Scientist: The target is a ferrichrome ABC transporter from Pseudomonadota: MVGLELRDLGASYGGREVLSGITTPKLTGGQVVSLLGPNGAGKSTLFRRIFGILKGAGEVRIEGASSPRPIAYMPQDDGGRPALSVYEAVLLARMQGRRLQVSGEDHAEVDRVIALLDMGRLRGRPVGDLSGGQRQIVGVAQALVQRPQIVLMDEPTSALDLSRQIGLQTLMRSLAREQGLLVMIAQHDLGHALRFTDACLVIAEGGLAACGPTGEVITPALLRDIFEVEARVERCSKGIPQLMVDHRLGDLGVSAGRNLSKSAG

The starting nanobody is: DVQLQESGGGLVQAGGSLRLSCAASGSILDLNSLGWWRQAPGKEREFVARIRILVDTDLADSVKGRFTISIDSAENTLALQMNRLKPEDTAVYYCFASLLREYWGQGTQVTVSS

A model of the two together, with the target as the first chain:
């Protein structure tokens, strides 16, 4: 079982420290971990530091790695429009670190991932012709085709409609549980974190503000203090946890004046 | 494992309609792909219609314009509305779903009399 532990982890850009002192318990495979925090809190920076394209203080420890490259990283979509077909784009991601010829095994792995994500109808289409949401699914395929043990996904649902967001979250949870993957998803949707993830890390002000089981971390106090909203967590009739954001506005009327809750931006 | 149960099959005259339903043991919204395949006597199982949650909805050319596939989230079922039925639509209709592996129902008989 793969495990990831961060020890006193920091990261800098051009001498400016963006993250410092991030220490986690060991995060084991077979689960989905949300990376949460206000905009600009350093979520992408943390992923780049874990993946190793950004350097900094402290240590990223990986236990139970079965290859020298156990981590795949899906960065935020940058709007690029390559001329490659979907098949070619996924195949190139498979070939990373390979120099010469495409093998039958490489084709088989690309085919497996295309089938897993049910992308067969996109196979021959140029990536540049896809919608933003379709490009996000290609990004997921490009990460999975590498057969990682740890998958870092930076806002993988941001361009998807609601149905596809739920579908992707459900698929990643099932992959984590059935294949022992550690899946880490940076996202803004706290409701999706509550519904689809087992644990979360909350980054605020360049540090780790909270870490633990998602249902224990996402509390009214956290929502008020870090996300600046008044909210509660309730269960729907099917027992699914839901985030109810209560925007309390202090009405200046004579009958009921009170201070307003802060709202998340 | 997901359990799938079809219903709504039967005997109908050509030109008529039937609505097939497929119930899943867990939430149907937790599946990535949902669809219908059919098998006529002596023939191989063939594709009819499929909702690919991450991509699109697809129908076989032979049923386009006559069949509609949908999810009824309130009833937790996958539905196939079959209109303007023809004798060549006679088959056992199988519900299928996938997430990481494929799941199949036991099938329901549709018979279209001429």

Colleague: Every structure and every change in binding here is a computational prediction, unconfirmed by measurement.

Scientist: Numbering sequentially along each chain, what do the binder edits R52P, D56L, D58Y and L100T do?

Colleague: Predicted affinity falls, so the starting design remains our reference. The mutant gives up salt bridges to target Asp118 and Arg121, plus a leucine lying against target Leu175. Any of these could matter, but no reliable pose emerges.

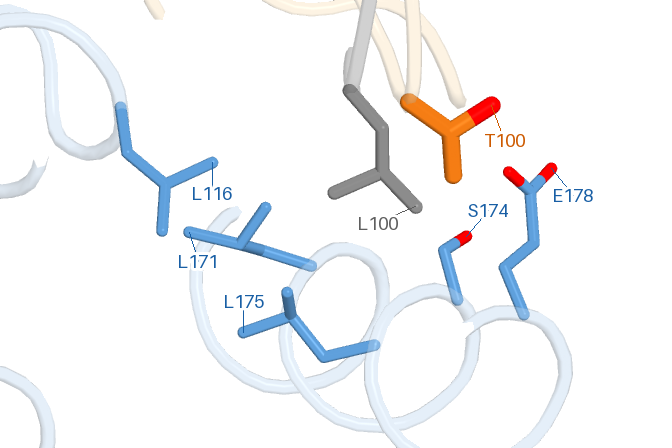
L100T overlaid on the earlier pose, with the old side chain gray, the new one orange, and target residues including Leu175 and Glu178 blue. Only one of the repeated predictions is pictured each time, with dashes for its possible hydrogen bonds; the description keeps to bonds found in a majority of the models.

Scientist: What about V55I with D58T?

Colleague: That mutant ranks lower. In the reference, binder Val55 touches target Met119 and Leu122, while binder Asp58 pairs with target Arg121. Losing that charge may hurt, though the new contacts are uncertain.

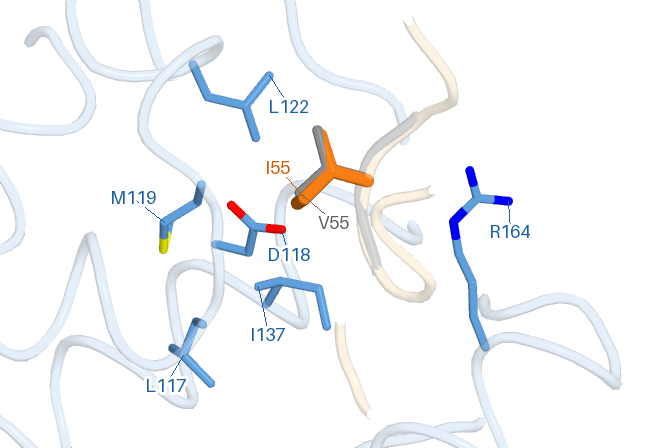
V55I beside target Met119, Leu122 and Ile137.

Scientist: And N32L with R52N?

Colleague: Predicted affinity rises sharply, and this becomes the reference. Binder position 32 trades a hydrogen bond to the target's Leu116 backbone for packing against Leu117. Binder Arg52 pairs with target Asp118 but sits near the equally positive Arg121; its replacement, asparagine, hydrogen-bonds to the target backbone at Leu117 and Asp118. Better packing and less repulsion plausibly help, but neither edit is isolated.

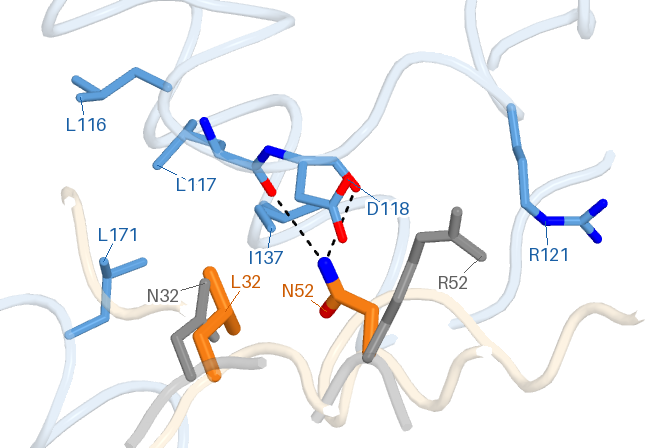
R52N and N32L near target Leu117, Asp118 and Arg121.

Scientist: How does L54D fare on that background?

Colleague: It comes out far behind in the prediction, without a dependable pose. Binder Leu54, in CDR2, nestles among target Ile137, Arg164 and Leu168. Burying a carboxylate there probably costs more than the nearby arginine can repay.

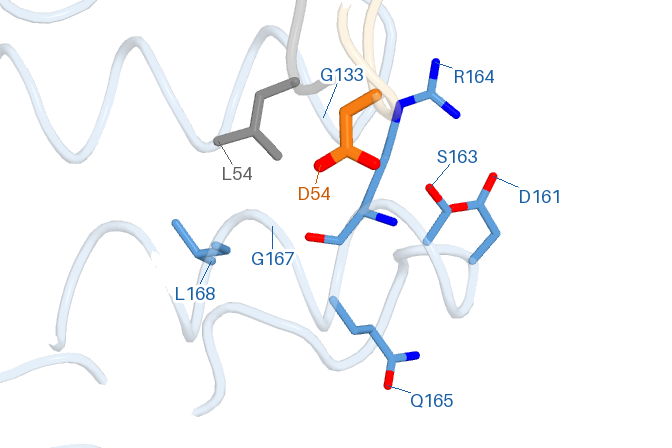
L54D overlaid on the earlier pose, near target Arg164, Gly167 and Leu168.

Scientist: What happens with L99Y?

Colleague: The mutant is much less likely to bind, by the model. Binder Leu99, in CDR3, rests on a target helix at Leu171 and Ser174. Tyrosine may be too bulky for that spot, although its placement is unresolved.

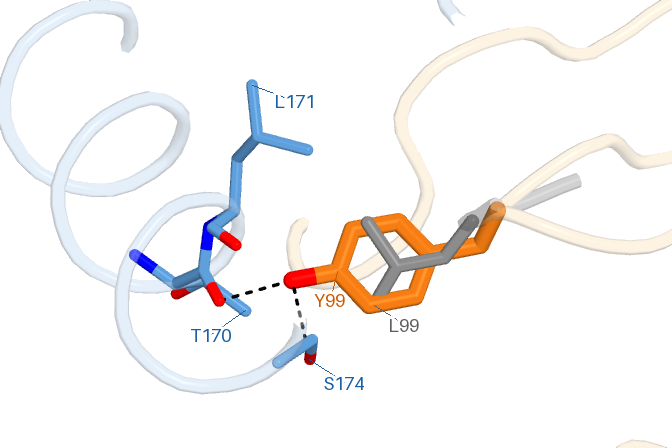
L99Y beside target Thr170, Leu171 and Ser174.

Scientist: Take L54I, V55W, T57Y and D58E together.

Colleague: Predicted affinity falls steeply. Binder Ile54 loses leucine's contact with target Ile137, and the large Trp55 spreads onto target Asp118. Binder Tyr57 finds no steady partner, and Glu58 touches target Arg121 without the former salt bridge. The binder's unedited Asn52 also loses its bonds to the target backbone, suggesting that the whole loop sits differently.

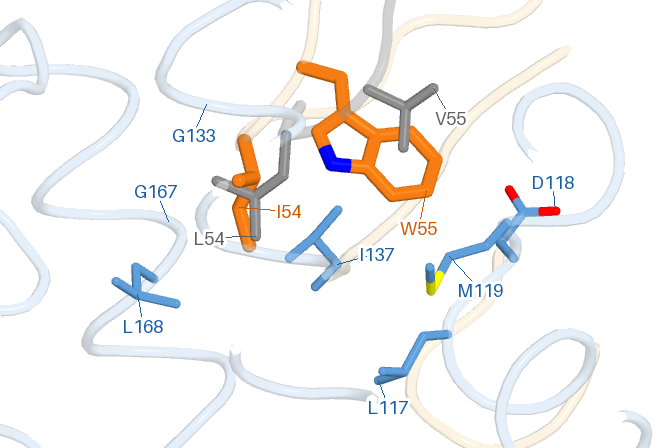
L54I and V55W among target Met119, Ile137 and Leu168.

Scientist: And L99I?

Colleague: It is predicted to boost binding and joins the reference. Binder Ile99 touches target Leu171 and Ser174 just as leucine does, so the contacts don't explain the gain. Branching closer to the backbone may suit this helix surface.

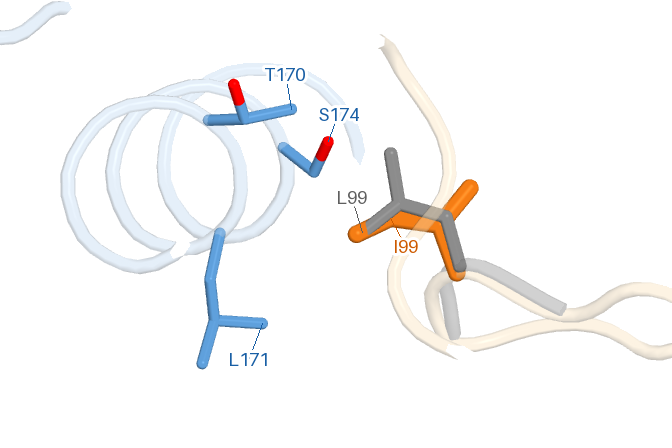
L99I against target Thr170, Leu171 and Ser174.

Scientist: What do N52R and V55I give?

Colleague: A mutant that ranks far lower. Binder Ile55 keeps valine's contacts. Arg52 regains its salt bridge to target Asp118, but forfeits asparagine's bonds to the backbone and again approaches target Arg121. Binder Ser33 also loses its hold on target Asp118. I infer that this salt bridge costs more than it contributes.

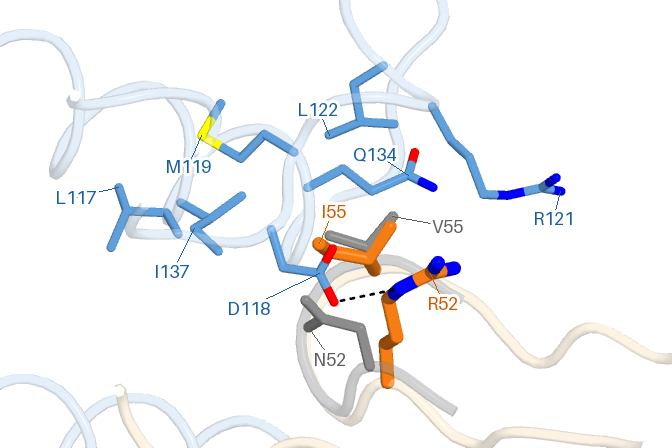
V55I and N52R near target Asp118, Met119 and Arg121.

Scientist: Then V55I alone?

Colleague: Predicted affinity is about unchanged, and the reference keeps valine. Either side chain covers target Met119, Leu122 and Ile137. A backbone hydrogen bond to target Arg164 appears, while one between binder Leu54 and target Gln134 disappears. This points to N52R as the likely problem in the previous mutant.

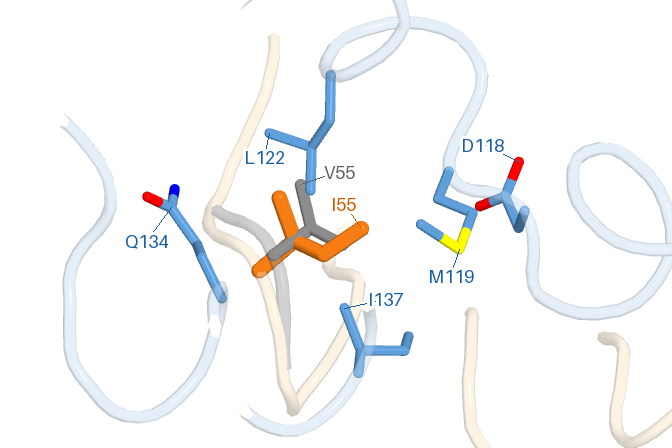
V55I beside target Met119, Leu122, Gln134 and Ile137.

Scientist: How about S33Y, R50S, I53H and D58Y?

Colleague: Together they are predicted to diminish binding greatly. In the reference, binder Ser33 and Arg50 hold target Asp118, binder Asp58 pairs with target Arg121, and binder Ile53 only grazes the surface. Stripping those polar links may be why the mutant has no clear binding position.

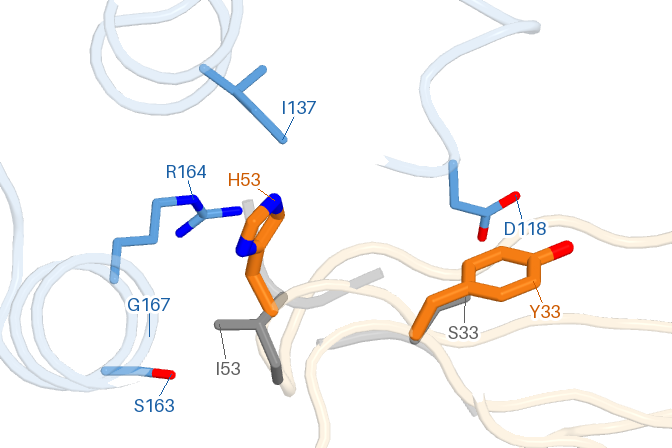
I53H and S33Y overlaid on the earlier pose, near target Asp118, Ser163 and Arg164.

Scientist: And L29Y, S33R, I99D and L100F?

Colleague: That mutant comes out far behind in the prediction. Binder Leu29 is peripheral, but Ser33 bonds to target Asp118, and binder Ile99 and Leu100 cover the target helix around Leu171. Added charge and bulk could spoil those fits; without a trustworthy pose, I can't assign blame.

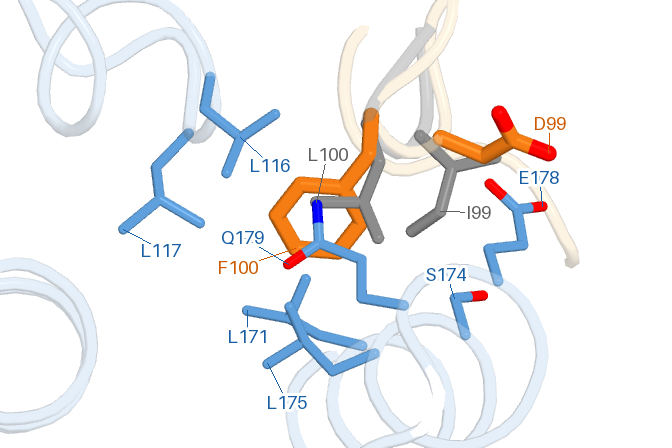
L100F and I99D overlaid on the earlier pose, by target Leu171, Ser174 and Leu175.

Scientist: What of L32D, V55I, D58S and L100I?

Colleague: Predicted affinity falls a long way, and the geometry is uncertain. L32D puts a charge where leucine meets target Leu117, D58S removes a partner for target Arg121, and L100I reshapes the side chain against target Leu175. Since V55I alone is neutral, these are the likelier causes.

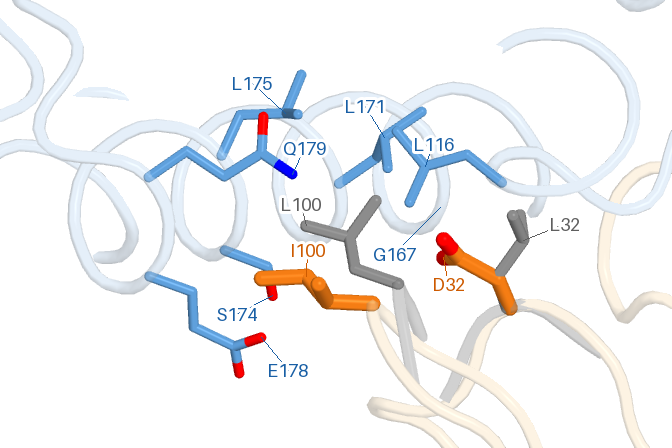
L100I and L32D overlaid on the earlier pose, near target Leu116, Leu171 and Leu175.

Scientist: What does L54S do?

Colleague: By the model, it makes the nanobody far less likely to bind, with no settled pose. Serine is probably too small and polar to replace leucine against target Ile137 and Leu168. Alongside L54D, this suggests that losing hydrophobic bulk hurts even without adding charge.

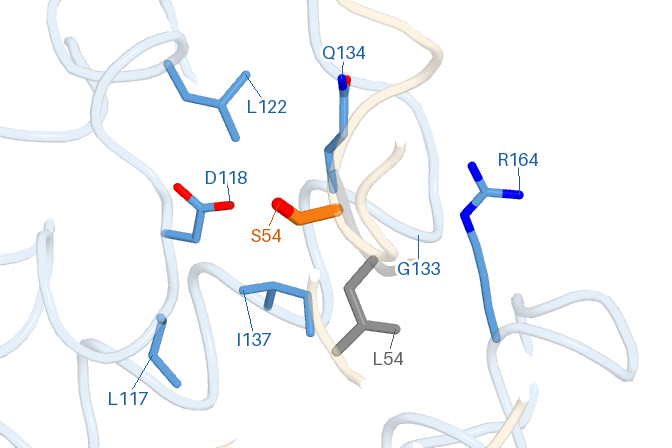
L54S near target Gly133, Gln134, Ile137 and Arg164.

Scientist: And D30L with I53S?

Colleague: The pair ranks much lower. Binder Asp30 only brushes target Thr170, and binder Ile53 skims target Ser163, Arg164 and Gly167. Such light contacts don't explain the drop, and the mutant can't be placed reliably.

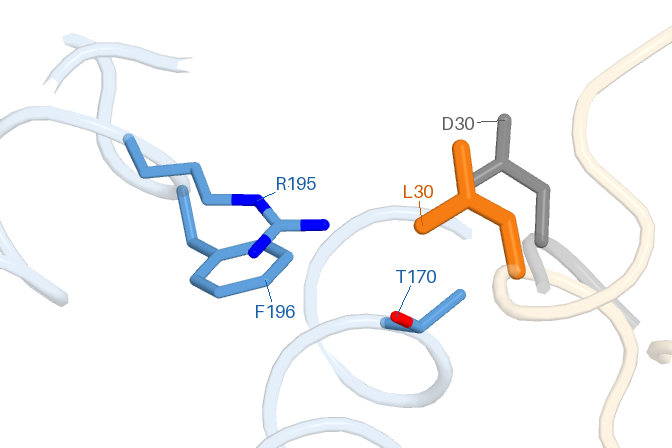
D30L near target Thr170, Arg195 and Phe196.

Scientist: How do L29G, S33V, L54M and V55I fare?

Colleague: They come out ahead in the prediction, and all enter the reference. Binder Met54 retains leucine's packing partners and adds target Gly133, though the backbone bond to target Gln134 goes. Binder Val33 touches target Asp118 without serine's hydrogen bond, while binder Asn52 now bonds to that aspartate's side chain. Binder Gly29 and Ile55 keep their predecessors' contacts, and Asp58 loses its salt bridge. Flexible methionine may fill its pocket better, but the credit belongs to the set.

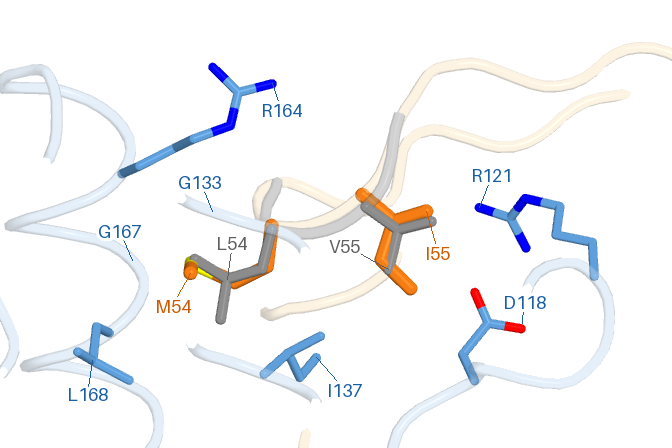
L54M and V55I among target Gly133, Ile137, Arg164 and Leu168.

Scientist: What about G29S, D30E, R50H and I99V?

Colleague: Predicted affinity falls, so the reference stands. Binder Ser29 and Glu30 both reach target Arg195, and the glutamate keeps aspartate's salt bridge to target Arg173. However, R50H removes the bridge to target Asp118, and I99V loses contact with target Leu171. Those central losses seem to outweigh the new links at the edge.

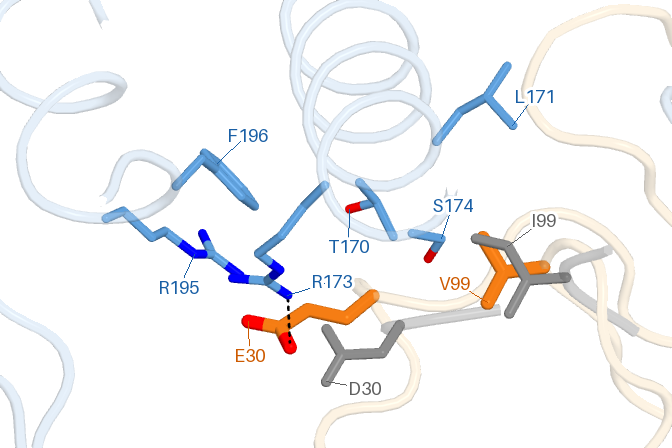
I99V and D30E near target Leu171, Arg173 and Arg195.

Scientist: Which design is best overall?

Colleague: The one carrying L29G, N32L, S33V, R52N, L54M, V55I and L99I. It ranks far higher than the start, and its interface is predicted with confidence.

Its sequence is: DVQLQESGGGLVQAGGSLRLSCAASGSIGDLLVLGWWRQAPGKEREFVARINIMIDTDLADSVKGRFTISIDSAENTLALQMNRLKPEDTAVYYCFASILREYWGQGTQVTVSS

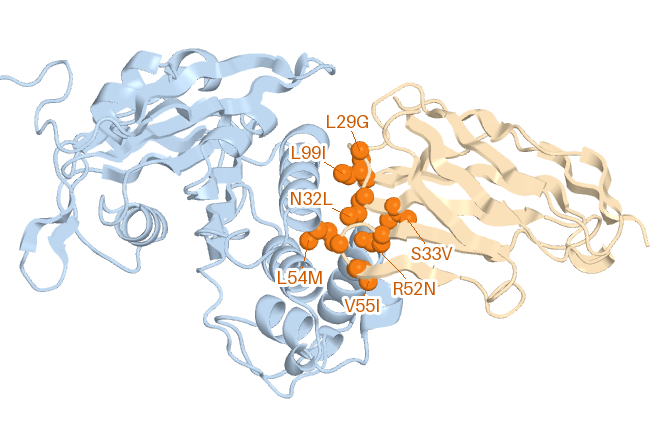
The final complex, with the target pale blue, the binder pale orange, and side chains that differ from the start as orange spheres.

Scientist: So what does this target want from a binder?

Colleague: The predictions favor hydrophobic side chains of moderate size on its helices. In CDR2, that means methionine or leucine at 54 against target Ile137 and Leu168, and valine or isoleucine at 55 against target Met119 and Leu122. In CDR3, it means Ile99 and Leu100 over target Leu171, Ser174 and Leu175.

Around these, they favor a neutral Asn52 on the binder, introduced together with Leu32, hydrogen-bonding to target Leu117 and Asp118. The best design also pairs binder Arg50, Asp56, Asp30 and Arg101 with target Asp118, Arg121, Arg173 and Glu178, respectively, though none of those bridges is tested alone.

They disfavor aspartate or serine at binder position 54, tyrosine at 99, and probably arginine at 52, as well as combinations that trade central contacts for peripheral ones.